# Substitutions at the interface of a minibinder with RibT

The surface of Protein RibT covered by this 85-residue minibinder comprised a largely hydrophobic patch of β-strands, the adjoining loops and a neighbouring helix. The binder met it mainly through its first and fourth helices and the loop residues following them.

Target sequence: MLIQYKKDFEKTTMGLLSYLPDFKNLDNLKDEMRLNQAKNDFQLFLYRNDESNIIGVIGTQNDDHFIVIRYLSLAPGYRDEEHERKILSDLKDNYPNKKITALPEFTYLLKLDKNND

Starting binder: SESDPELLLEQLKLFLQYSKKFRGKIVKRAEKKLKEGGLSAKEYKKEVLKIIKEVAKEYAYSDDDKKEIKKIYNIVKIAFEYFEN

Predicted starting complex, target first:
Amino acid sequence: MLIQYKKDFEKTTMGLLSYLPDFKNLDNLKDEMRLNQAKNDFQLFLYRNDESNIIGVIGTQNDDHFIVIRYLSLAPGYRDEEHERKILSDLKDNYPNKKITALPEFTYLLKLDKNND
Amino acid sequence: SESDPELLLEQLKLFLQYSKKFRGKIVKRAEKKLKEGGLSAKEYKKEVLKIIKEVAKEYAYSDDDKKEIKKIYNIVKIAFEYFEN
Repeated sequence: MLIQYKKDFEKTTMGLLSYLPDFKNLDNLKDEMRLNQAKNDFQLFLYRNDESNIIGVIGTQNDDHFIVIRYLSLAPGYRDEEHERKILSDLKDNYPNKKITALPEFTYLLKLDKNND
Repeated sequence: SESDPELLLEQLKLFLQYSKKFRGKIVKRAEKKLKEGGLSAKEYKKEVLKIIKEVAKEYAYSDDDKKEIKKIYNIVKIAFEYFEN
């Protein structure tokens, strides 16, 4: 289940983002947190599993016809296609009138969104 | 549908939003090709990929530039496949 980022989740969110290479640098991570709060079209969501644990974070950009996946980070142990597909499904449910696309580093997720086979 | 080339252009702009060297060159030509009209989404995708190759030949001087624009080409190809169908 996707929930919108709130300040109360800042520590958990930064921990999850720090798994991403660009955000291993704390200054880059702090700048990203500020950017997500400053830009109206940028939004962070947290992914909560069935046990109510926050196990992932997804950064999005809202566009006229697209929701752009800017990045996705999953906690260790949850890094598989099943969890990625669930997050994509929940994202699509939040934006039923928009198509999913991604920044270059995350275009591999688009293959999971396609109807296989 | 009939607006698919317009959506492909929008998606292209989003892909390229952080490519300062190549974005303007690619998008300007892709917009011109769209305004000419008469292309299906599949035909428009083909023209956009051709434009990226042309821009690579004209403007990608360093090895880093060549790697960047080759990556752009491949990723746009993949993304357009999922939208096209």

All structures and effects described here were computed, not measured. Each design was compared with its parent, the best design up to that point, and replaced it only if it ranked higher.

## 1. E10K

According to the structural model, E10K decreased binding to the target. Binder Glu10 had hydrogen-bonded to the side chain and backbone of target His65 and rested against target Phe66. Lysine might have suited the nearby target Asp63, but its side chain cannot accept hydrogen bonds, which may have mattered more. The variant could not be placed confidently, so the starting design remained the parent.

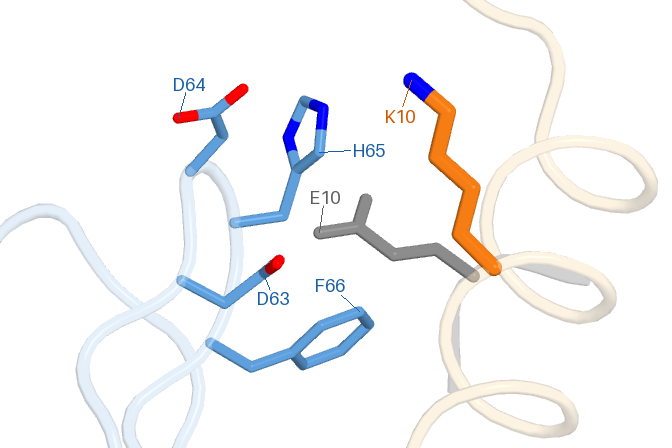
E10K is shown with the old side chain in gray, the new one in orange, and target Asp63, His65 and Phe66 in blue. These views use one predicted model apiece and draw its polar contacts as dashes; the description keeps to bonds found in a majority of the models.

## 2. L7I/E10V

The L7I/E10V form of the binder was predicted to grip the target less tightly. Binder Leu7 and Glu10 had both lain against target His65. Valine offers no side-chain hydrogen bonds, and both replacements are β-branched, which helices tend to disfavor. Without a reliable pose, neither explanation could be checked.

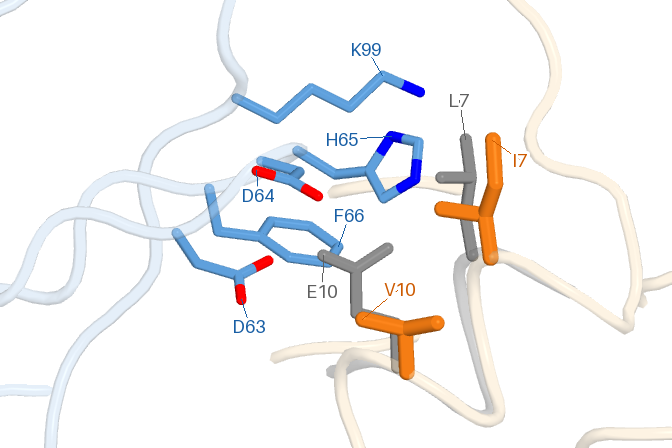
L7I/E10V is shown beside target Asp63, His65 and Phe66.

## 3. L7Y/Q17S

The predicted effect of L7Y/Q17S was to weaken the interaction. Tyrosine added bulk where binder Leu7 had met target His65, while serine was probably too short to keep the hydrogen bond from binder Gln17 to target Gln61. The new contacts were uncertain, and either substitution could have been responsible.

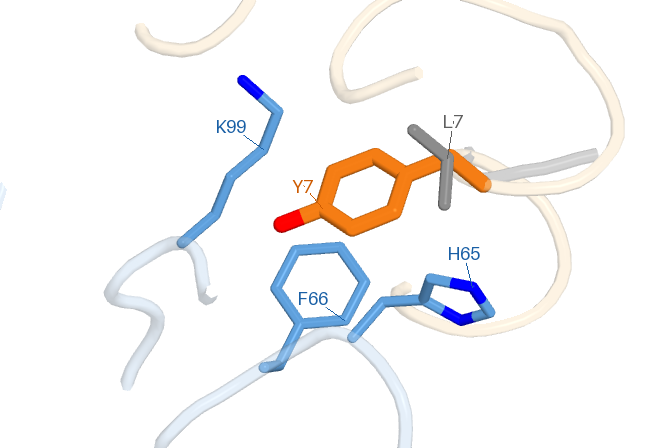
L7Y is shown near target His65, Phe66 and Lys99, with the variant laid onto the parent's pose.

## 4. Q17A

In the model, Q17A decreased binding. Alanine removed the amide through which binder Gln17 had bonded to target Gln61. No dependable arrangement emerged, but this single substitution suggested that the glutamine helped to position the binder.

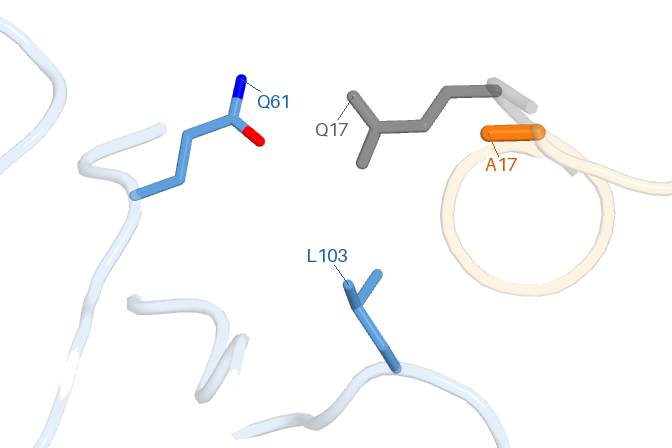
Q17A is shown with target Gln61 and Leu103.

## 5. L14Y

The L14Y form was expected to hold the target less tightly. Binder Leu14 had nestled against target Asp63, Phe66 and Val68. A larger, rigid ring with a polar tip may have fitted this patch poorly, although the modelled complex was too uncertain to show a clash.

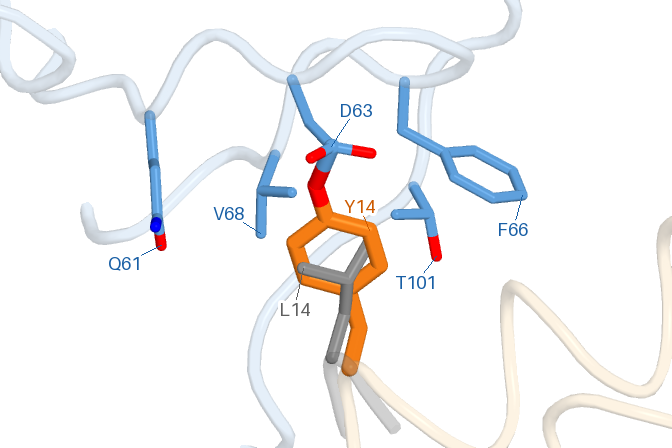
L14Y is shown among target Asp63, Phe66 and Val68.

## 6. Y82N

For Y82N, the prediction was a weaker interaction. The ring of binder Tyr82 had leaned on target Leu110 and Lys114. Asparagine offers much less nonpolar surface, a loss this parent apparently could not absorb, and the binder had no convincing placement.

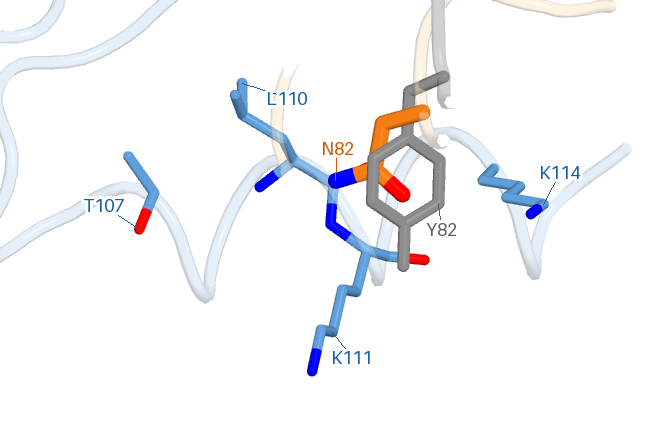
Y82N is shown beside target Leu110, Lys111 and Lys114.

## 7. Q17H/I78Y

According to the model, Q17H/I78Y decreased binding. Histidine altered the reach and geometry of the binder side chain that had bonded to target Gln61, and tyrosine enlarged the one lying against target Lys111. The pose was unresolved, and the two effects could not be separated.

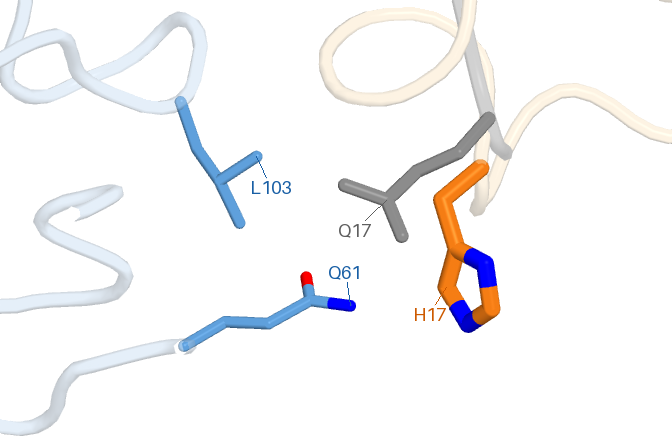
Q17H is shown with target Gln61 and Leu103.

## 8. E10T/L14H

The E10T/L14H form had a looser predicted grip. Threonine shortened the binder side chain that had bonded to target His65, while histidine brought polarity to the position facing target Phe66 and Val68. Both were plausible costs, but no trustworthy structure was available to distinguish them.

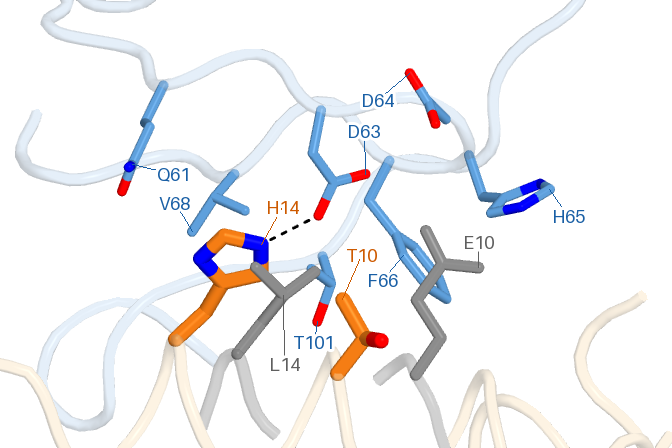
E10T/L14H is shown against target Asp63, His65, Phe66 and Val68.

## 9. E10F/Q11L

The computed consequence of E10F/Q11L was a weaker interaction. Binder Glu10 and Gln11 had flanked target Phe66 while hydrogen-bonding to target His65 and Thr101, respectively. Extra hydrophobic surface apparently did not make up for those polar groups. The variant's placement was doubtful, and the starting design was still the parent.

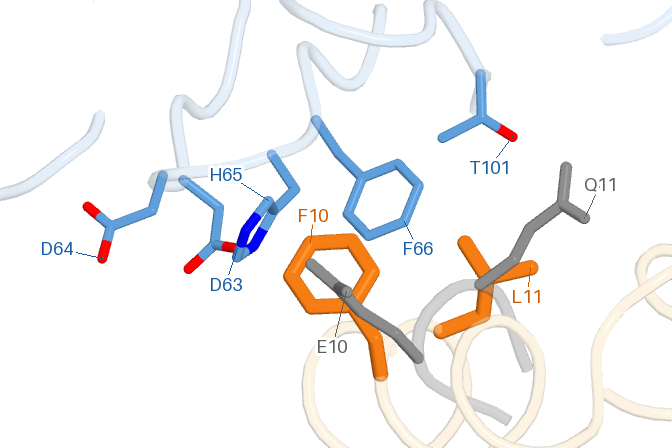
E10F/Q11L is shown around target His65, Phe66 and Thr101.

## 10. E2L

According to the structural model, E2L increased binding. Binder Glu2, in the N-terminal loop, had made no lasting contact, whereas leucine settled against target His65. Its nonpolar side chain probably extended the interface by covering part of the histidine ring. The substitution was carried forward.

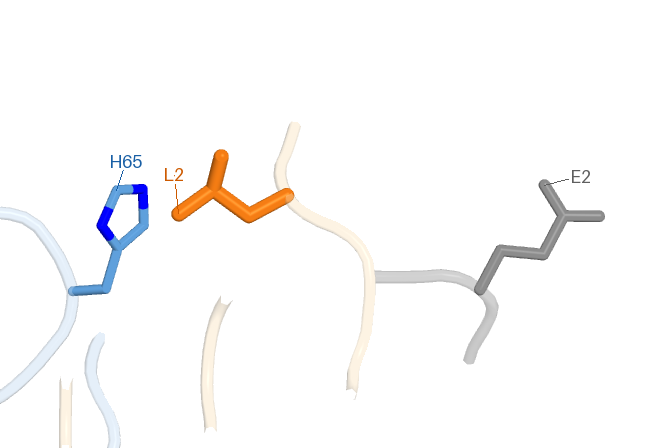
E2L is shown beside target His65, with the old binder laid onto the new pose.

## 11. K50N/F83Y

The K50N/F83Y form was predicted to grip the target more tightly. Binder position 50, in the third helix, had no persistent target contact before or after. Binder Phe83 had touched target Phe66 and Lys99, while Tyr83 here kept only the lysine. A hydroxyl might suit that polar neighbour, but the contacts did not clearly explain the gain, and neither substitution was isolated. Both were retained.

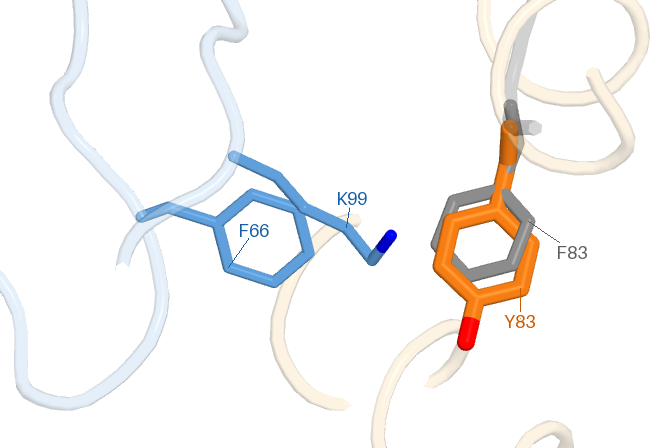
F83Y is shown with target Phe66 and Lys99.

## 12. F15V

The predicted effect of F15V was to strengthen the interaction greatly. Binder Phe15 had rested on target Thr107, whereas valine met target Thr101. Elsewhere, binder Gln17 gained contact with target Leu103, and binder Glu10 stopped pressing against the like-charged target Asp63. The smaller side chain may have let the first helix seat more comfortably. This design became the parent.

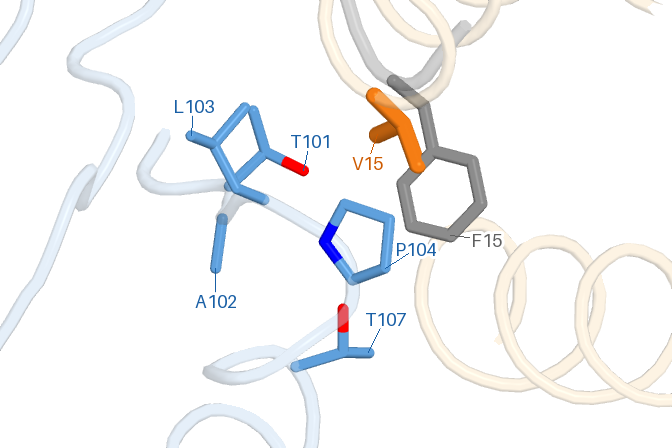
F15V is shown among target Thr101, Leu103, Pro104 and Thr107.

## 13. Q11A/Y83F

In the model, Q11A/Y83F decreased binding sharply. Binder Ala11 still touched target Phe66 but lost the glutamine's packing and hydrogen bond with target Thr101. Binder Tyr83 reached both target Phe66 and Lys99 in this parent, as did phenylalanine. The contacts therefore pointed to position 11, although a cost from losing the tyrosine hydroxyl could not be excluded.

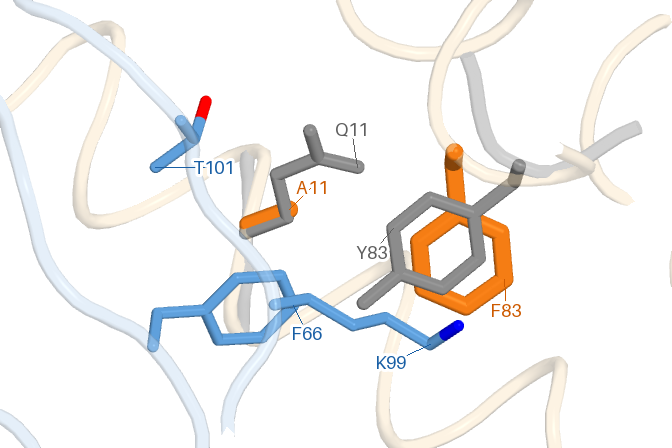
Q11A/Y83F is shown with target Phe66, Lys99 and Thr101.

## 14. Y82D/Y83L

The Y82D/Y83L form was expected to hold the target less tightly. Binder Tyr82 had covered target Leu110 and Lys114, and binder Tyr83 had covered target Phe66 and Lys99. Neither replacement maintained a contact, suggesting that this end of the binder had loosened despite the lysines available to aspartate.

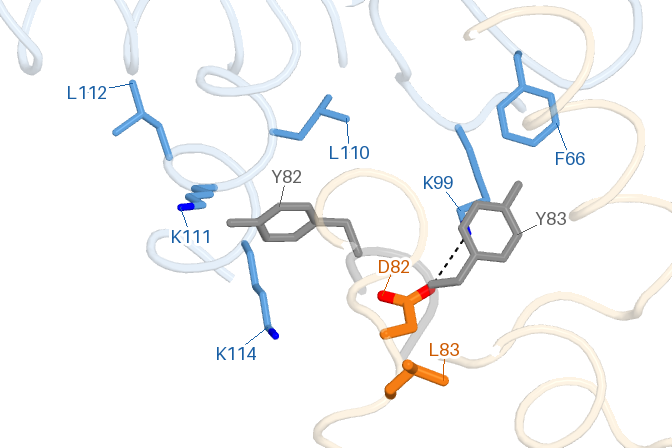
Y82D/Y83L is shown near target Phe66, Lys99, Leu110 and Lys114.

## 15. Y83E

For Y83E, the prediction was a weaker interaction. Glutamate lost the tyrosine's contact with target Phe66 and only grazed target Lys99. A broad ring lying along that lysine seemed more useful than an opposite charge. The parent from design 12 was kept.

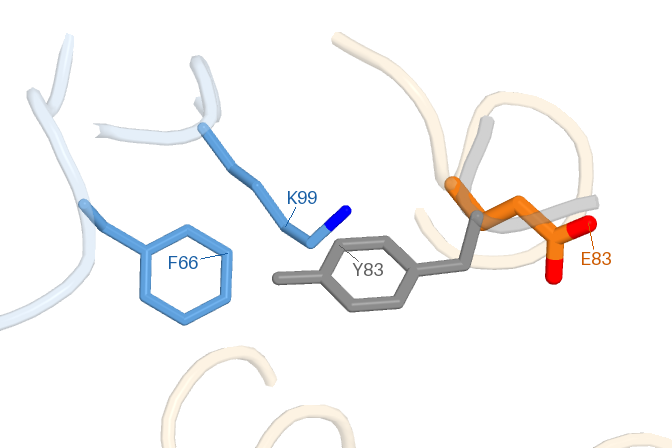
Y83E is shown beside target Phe66 and Lys99.

## 16. I75G/Y82N

According to the structural model, I75G/Y82N increased binding. Binder Ile75 had lain against target Pro104 and Thr107, whereas glycine formed a backbone hydrogen bond to that threonine. Binder Asn82 kept contact with target Leu110 but not Lys114. Elsewhere, binder Val15 reached target Pro104, binder Lys71 met target Glu105, and binder Tyr83 gained a backbone hydrogen bond with target Lys99.

Glycine usually destabilizes helices, but removing the side chain may have allowed a closer approach. Y82N alone had been unfavorable in design 6, though on a different parent, so the credit could not be firmly assigned. Both substitutions were carried forward.

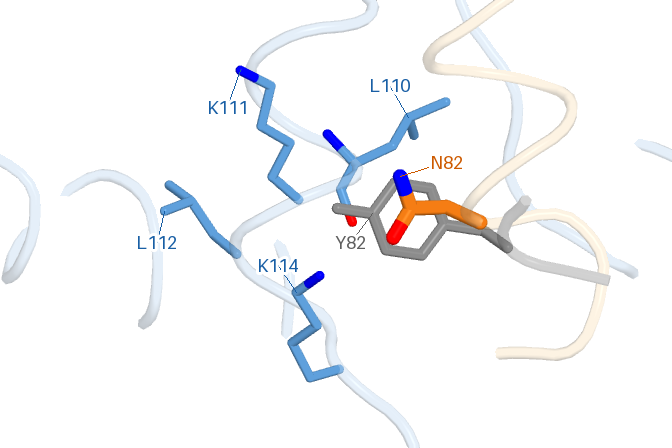
Y82N is shown with target Leu110, Lys111 and Lys114.

## 17. L2M

The L2M form was predicted to grip the target less tightly. Methionine only brushed target His65, where the branched leucine had presumably fitted more snugly. Binder Tyr83 regained contact with target Phe66, but binder Leu7 lost its own, and the hydrogen bond from binder Gly75 to target Thr107 disappeared. Leucine was retained.

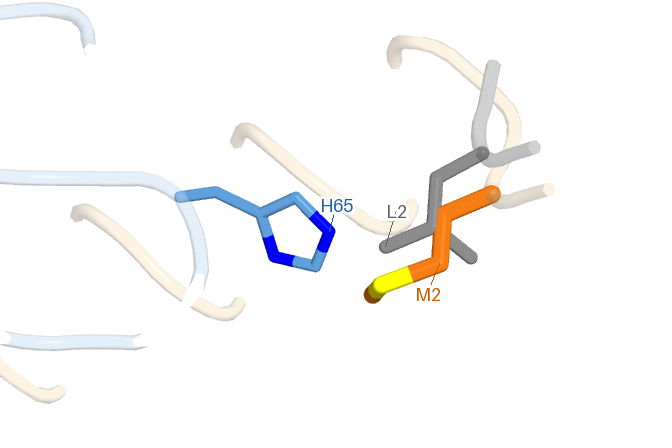
L2M is shown beside target His65.

## The final design and the preferences of RibT

Design 16 was the best overall. It carried E2L/F15V/K50N/I75G/Y82N/F83Y and ranked far above the starting binder, with a confidently predicted interface.

Final binder: SLSDPELLLEQLKLVLQYSKKFRGKIVKRAEKKLKEGGLSAKEYKKEVLNIIKEVAKEYAYSDDDKKEIKKIYNGVKIAFENYEN

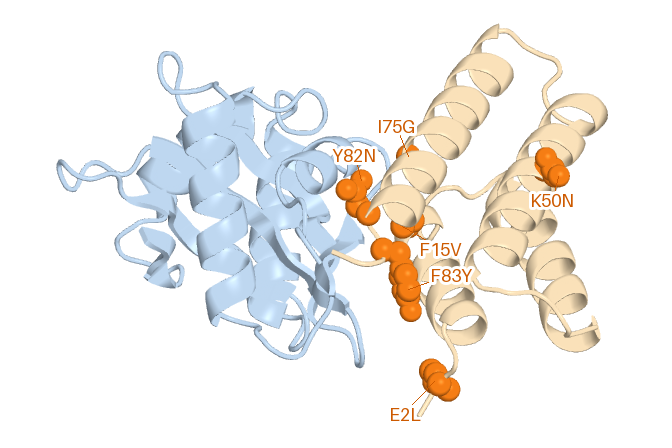
The final complex is shown with the target in pale blue, the binder in pale orange, and side chains that differ from the start as orange spheres.

Along the binder's first helix and flanking loops, the predictions favored aliphatic side chains of moderate size: Leu2 and Leu7 at target His65, Leu14 at target Phe66 and Val68, and Val15 at target Pro104. Among them, long polar residues supplied hydrogen bonds, with binder Glu10, Gln11 and Gln17 reaching target His65, Thr101 and Gln61, respectively. Binder Tyr18, never varied, covered target Leu103.

At the fourth helix and C-terminus, the favored arrangement placed binder Gly75 against target Thr107, Ile78 across target Thr107 and Lys111, and an aromatic residue at position 83 along target Lys99. Binder Lys71 formed a salt bridge with target Glu105, and binder Asn85 touched target Asp113, though neither was tested. Binder Asn82, at target Leu110, appeared in an improved design only alongside Gly75.

The predictions argued against aromatic bulk at binder positions 14 and 15, lysine at 10, alanine at 17, glutamate at 83 and methionine in place of Leu2. More broadly, they favored preserving the hydrogen-bonding side chains at binder positions 10, 11 and 17, since every design that replaced one ranked below its parent.